Side-chain edits in a minibinder against an excisionase

The target is an excisionase from Microbacteriaceae: MPPTITNMRPAVYTDIRLDLAEASEMRNERGERRFGSMYTIRRRVKDGTLPYERVGIKYYVRLSALEALECMNVSTDRATAAIAELEIAANRVLAFSGPLSDEQCDRIAARLKGAA

The starting design was this 71-residue minibinder: SPHIEIMDGFIEKVEMSNGDRDIQRRLTKTAIIAIAAAENMPPSPESEKLFRDAMARGERLMRVIAEQNNQ

Predicted starting complex, target first:
């Protein structure tokens, strides 16, 4: 669904272009670097995870791109924590079902591999 | 059923992981355990449906992982 409400805001005002130094100096509400150090930002530019614009020898990034990457990192951390909870729940299910055989698990793994 | 709820949670968390290989590996191993546990339940029409549903979720999990690794 294309966004229709965001067209009511001035796009230039809300999507600031920053050089890499400016991006590295942004702080969160706790005073910590919001998007990482200059080294971290350069690495993201080089590995392609952070879109950039080049003007002459200088690199620039959009605030929206930095915020999108930040959002992805938070989601990954939450997924990691939630997986530990799910593993605990699965082990409780296993405790009720009794011991599993390696042969049974290998058969199931092979069937799942064939479905991919 | 707790088996199905767990499997649906695995699919959601793999989608949120954005291709993290350690997360993919951990969830695949845990999904195999949950499917095997469903297969070990006493035979009944209900337990057979549970096993089929758990296998289907495991297959979907594998497809999501394969798509992530193709990117």
């Amino acid at each position: 669904m294309p966004p229709t409400i965001t067209n009511m805001r001035p796009a230039v005002y809300t999507d600031i272009r920053l050089d890499l130094a400016e991006a590295s100096e942004m702080r969160n509400e706790r005073g910590e670097r919001r998007f990482g150090s200059m080294y971290t930002i350069r690495r993201r530019v080089k590995d392609g995870t952070l879109p950039y614009e080049r003007v002459g020898i200088k690199y620039y990034v959009r605030l929206s791109a930095l915020e999108a990457l930040e959002c992805m990192n938070v989601s990954t951390d939450r997924a990691t924590a939630a997986i530990a909870e799910l593993e605990i729940a699965a082990n409780r299910v296993l405790a009720f079902s009794g011991p599993l055989s390696d042969e049974q698990c290998d058969r199931i793994a092979a069937r799942l591999k064939g479905a991919a | 059923s707790p088996h199905i709820e767990i499997m649906d949670g695995f699919i959601e968390k793999v989608e949120m992981s954005n291709g993290d290989r350690d997360i993919q590996r951990r969830l695949t191993k845990t999904a195999i355990i949950a499917i095997a546990a469903a297969e070990n339940m006493p035979p009944s029409p209900e337990s057979e449906k549970l096993f089929r549903d758990a296998m289907a979720r495991g297959e979907r999990l594998m497809r999501v992982i394969a798509e992530q690794n193709n990117q």

All structures and outcomes here were predicted by computer, and none was measured in the lab.

The first candidate, T30R in the binder's second helix, scored about level with the start. Thr30 had rested against the target's Glu87, and arginine kept that contact while adding a hydrogen bond to target Asn91. The extra bond brought no clear benefit, so the start remained the running best.

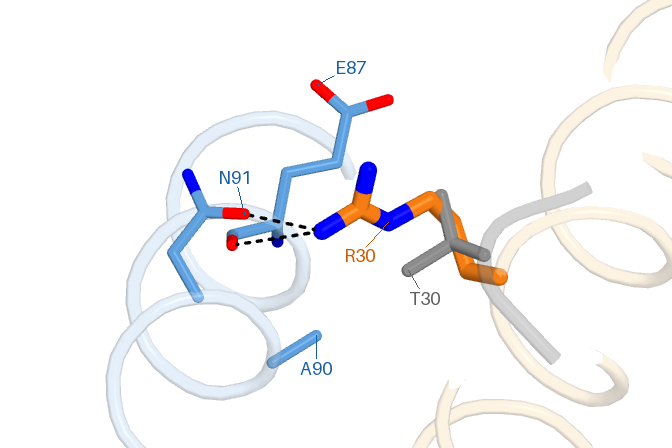
T30R, with the old side chain in gray, the new one in orange, and target residues Glu87, Ala90 and Asn91 in blue. Each close-up shows one of several predicted models, with close polar atoms joined by dashes; a bond that most other predictions lack is treated as absent in the text.

K13T, in the first helix, was predicted to boost binding greatly. Lys13 had lain against target Ala82, Ile83 and Leu86, whereas threonine sat on Ala79 and Ala82. The binder's Met16 gained a backbone hydrogen bond to target Ser75 and contacts with Arg78 and Ala79, while binder Ile23 left target Ile83. The shorter, uncharged side chain may have let this end of the helix settle closer. This candidate became the running best.

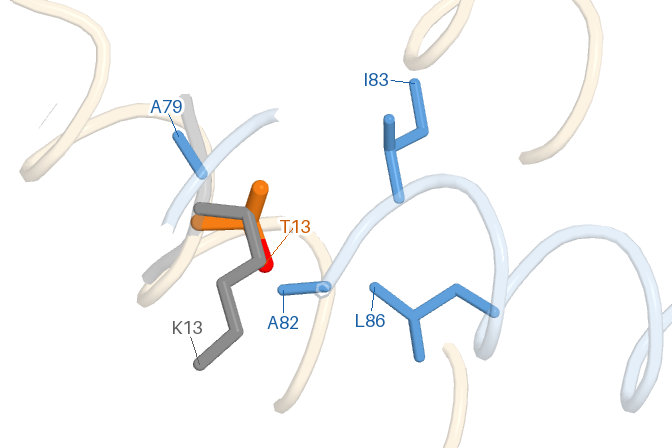
K13T beside target residues Ala79, Ala82, Ile83 and Leu86.

F10S, also in the first helix, was expected to hurt badly. The ring of Phe10 had covered target Leu86, and with serine the complex could not be modelled reliably. A small polar group probably cannot replace that hydrophobic contact.

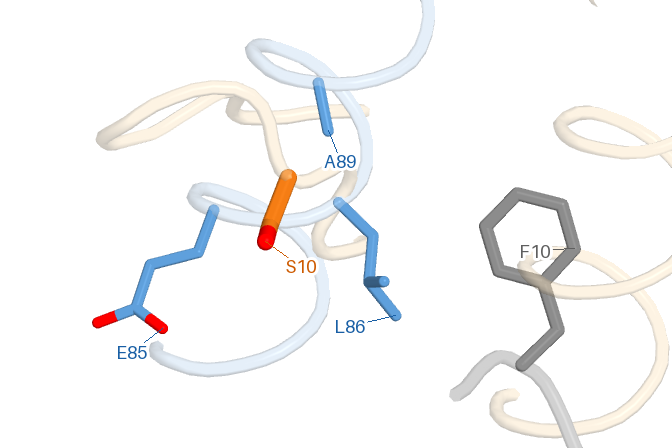
F10S laid onto the earlier design's pose, with target Glu85, Leu86 and Ala89.

In the third helix, G58L scored far below the running best. Gly58 had only grazed target Leu112, and the leucine variant had no dependable placement on the target. Glycine has no side chain, so leucine may have crowded a tight space.

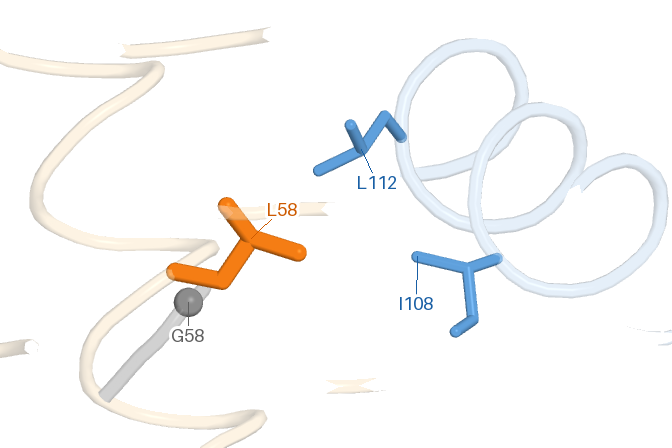
G58L near target residues Ile108 and Leu112.

A34V, in the second helix, was predicted to stabilize the complex. Ala34 had made no consistent contact with the target, but valine reached its Ala90, plausibly filling a small hydrophobic gap. Binder Asn40 also gained hydrogen bonds to the backbone of target Ser97 and Pro99, though binder Met16 lost touch with target Arg78. The edit was carried forward, making K13T/A34V the running best.

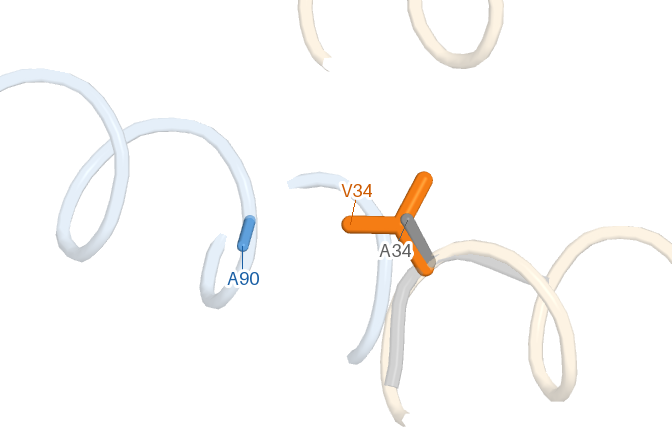
A34V with the target's Ala90.

One turn along, A37S left predicted binding essentially unchanged. Ala37 had lightly brushed target Val93, Ser97 and Leu100. Serine formed hydrogen bonds to Ser97 and the backbone of Val93, but binder Asn40 lost its bond to the Ser97 backbone, perhaps offsetting the gain. Alanine stayed.

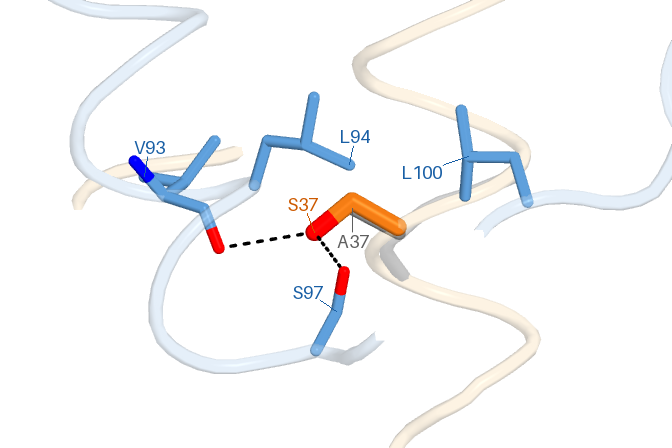
A37S among target residues Val93, Leu94, Ser97 and Leu100.

M16E, at the end of the first helix, was expected neither to help nor to hurt. Met16 had touched target Ala79 and made a backbone hydrogen bond to Ser75. Glutamate exchanged these for a salt bridge with target Arg78, while hydrogen bonds from binder Asn18 to target Thr76 and from binder Asn40 to the Ser97 backbone disappeared. The trade appeared even and was not kept.

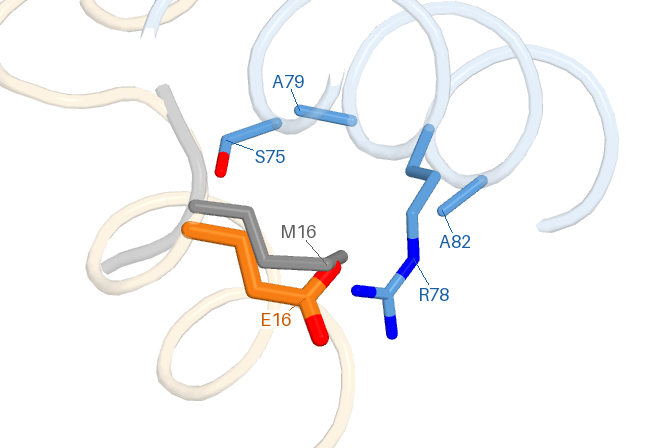
M16E with target Ser75, Arg78, Ala79 and Ala82.

R63V, in the third helix, was predicted to destabilize the complex severely. Arg63 had made only glancing contact with target Ala115, yet the variant gave no reliable bound structure. The contacts do not explain this, although valine's poor fit in helices could have weakened the binder's own fold.

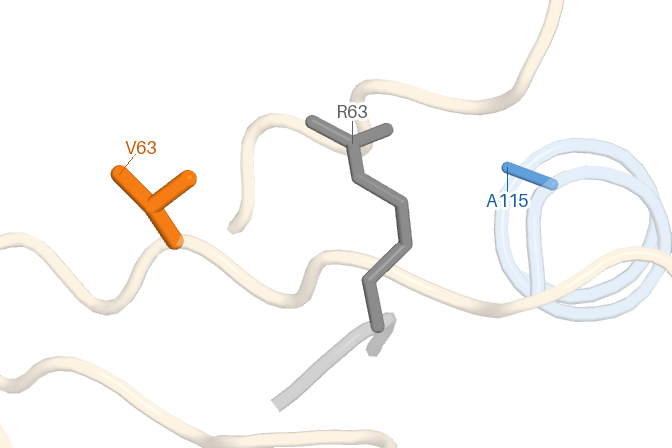
R63V laid onto the earlier design's pose, with target Ala115.

Next door, M62L scored on a par with the running best. Leucine preserved methionine's contact with target Leu112 and also reached Lys113, while binder Asn40 lost its bond to the target's Ser97 backbone. Either hydrophobic side chain seemed adequate, and methionine was retained.

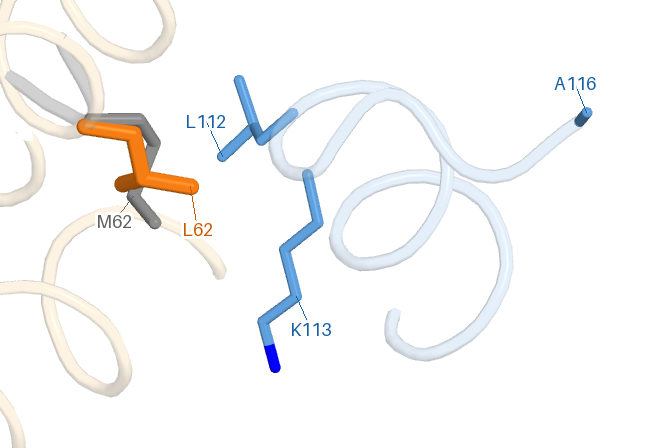
M62L beside target residues Leu112, Lys113 and Ala116.

E39N, late in the second helix, made little difference to predicted binding. Glu39 had formed a hydrogen bond with target Gln104 and a salt bridge with Arg107, whereas asparagine merely skimmed Gln104. Binder Asn40 also lost its hold on target Ser97, and binder Met16 regained target Arg78. The polar links may be worth little because water competes for them. The edit was not adopted.

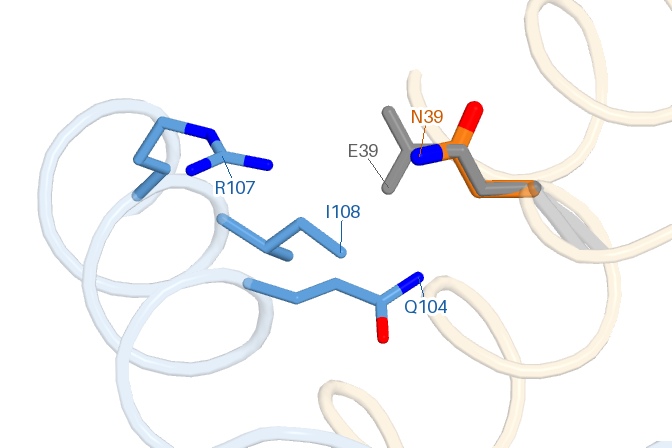
E39N with target Gln104, Arg107 and Ile108.

I33Y, in the middle of that helix, was expected to bind about as well as the running best. Tyrosine maintained isoleucine's contacts with target Leu94 and Leu100 and added Cys105. Elsewhere the binder gained packing against target Arg78, Ile83 and Ala90, but lost hydrogen bonds to Ser75 and Thr76 and a contact with Glu87. There seemed to be room for a ring but no net reward, so isoleucine remained.

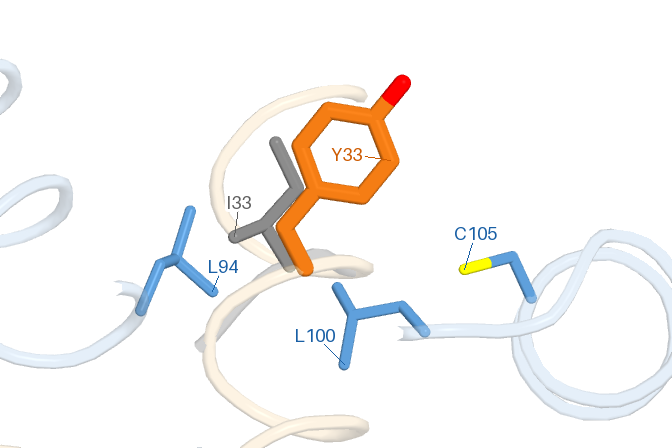
I33Y among target residues Leu94, Leu100 and Cys105.

The neighboring edit I32V also scored about the same and was set aside. Though a carbon shorter, valine still met target Cys105, Ile108 and Ala109, which probably explains the tolerance. Binder Asn40 again lost its bond to the target's Ser97 backbone.

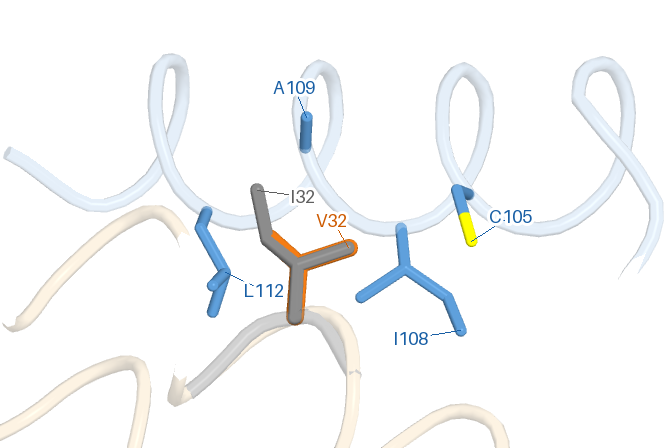
I32V with target Cys105, Ile108, Ala109 and Leu112.

A66L, near the end of the third helix, had no appreciable effect on predicted binding. Alanine and leucine both scarcely reached target Ala116, suggesting that the added bulk found nothing to fill. The running best stood.

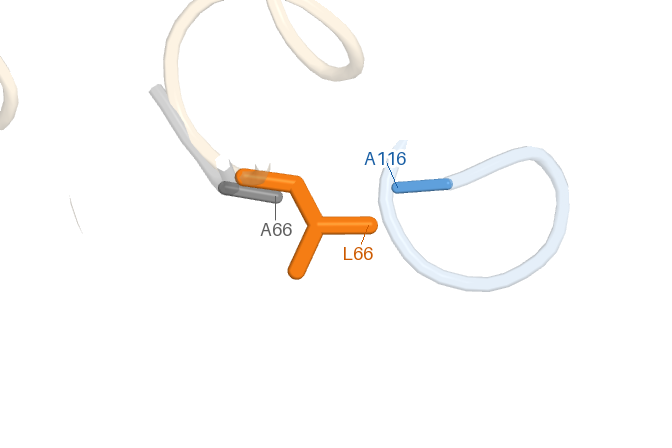
A66L near the target's Ala116.

At the start of the first helix, H3L was predicted to be neutral. His3 had leaned on target Val93, which leucine hardly touched. Binder Pro2 lost its contact there too, and binder Asn40 its bond to the target's Ser97 backbone. This tip of the helix apparently contributed little, and histidine was left in place.

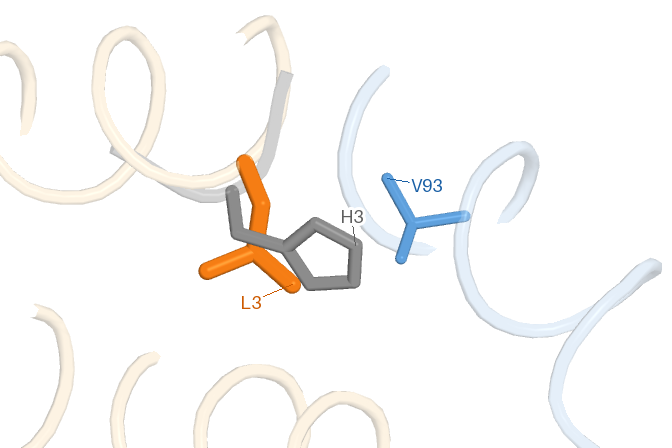
H3L with the target's Val93.

D20L, in the loop between the first two helices, was predicted to diminish binding sharply. Asp20 had sat against target Thr76, but leucine only brushed Ala79, and the binder shifted. Its Pro2 and His3 left target Val93 and its Ile6 left Ala89, while its Ile23 met target Ile83 and its Met41 met Phe96 and Ser97. Aspartate often stabilizes turns and helix starts, so it may have held the helices in position.

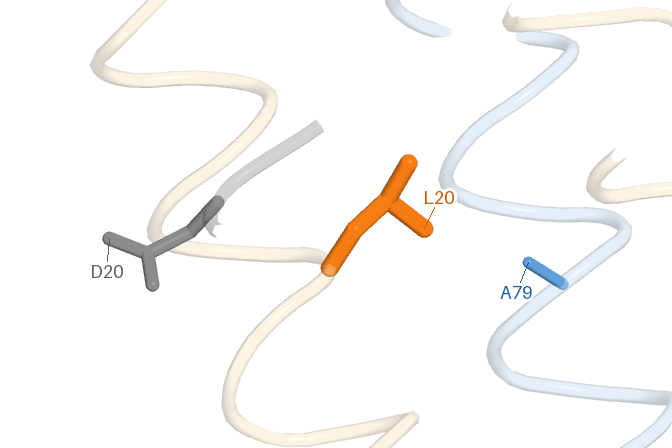
D20L with the old binder laid onto the new pose, showing target Ala79.

Back in the first helix, M16A scored much like the running best and was not kept. Alanine retained the backbone hydrogen bond to target Ser75 but gave up the contact with Ala79. Binder Asn18 lost hydrogen bonds to target Met72 and Thr76, as did binder Asn40 to target Ser97. Together with M16E, this suggested that methionine's side chain was dispensable.

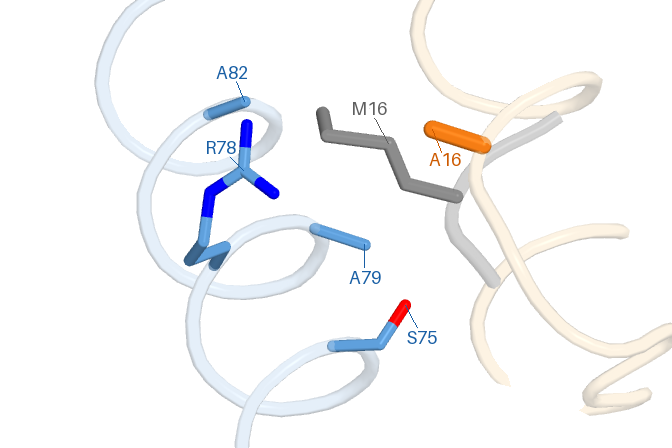
M16A with target Ser75, Arg78, Ala79 and Ala82.

The best candidate overall was K13T/A34V, expected to be a much stronger binder than the start: SPHIEIMDGFIETVEMSNGDRDIQRRLTKTAIIVIAAAENMPPSPESEKLFRDAMARGERLMRVIAEQNNQ

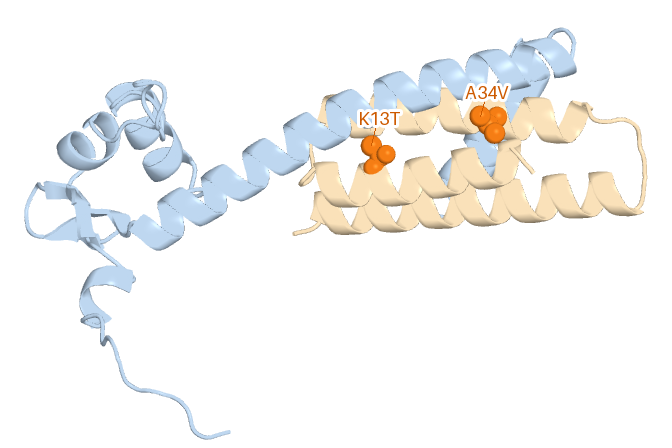
The final complex, with the target pale blue, the binder pale orange and the K13T/A34V side chains as orange spheres.

Against this target, the predictions favor a largely hydrophobic helical surface with carefully sized side chains. On the binder, that means threonine over lysine at position 13, facing target Ala79 and Ala82, valine over alanine at 34, facing target Ala90, and a large nonpolar residue such as Phe10 against target Leu86. Binder positions 32, 33 and 62 cover the target's hydrophobic residues from Leu94 to Leu112, and each accepted another side chain that preserved the packing.

The predictions also favor keeping the binder's Asp20, Gly58 and Arg63, where the hydrophobic replacements tried were very costly despite modest direct contact with the target. New hydrogen bonds or salt bridges at binder positions 16, 30 and 37 brought no net gain, so the modelled interface appears to reward a close fit more than additional polar contacts.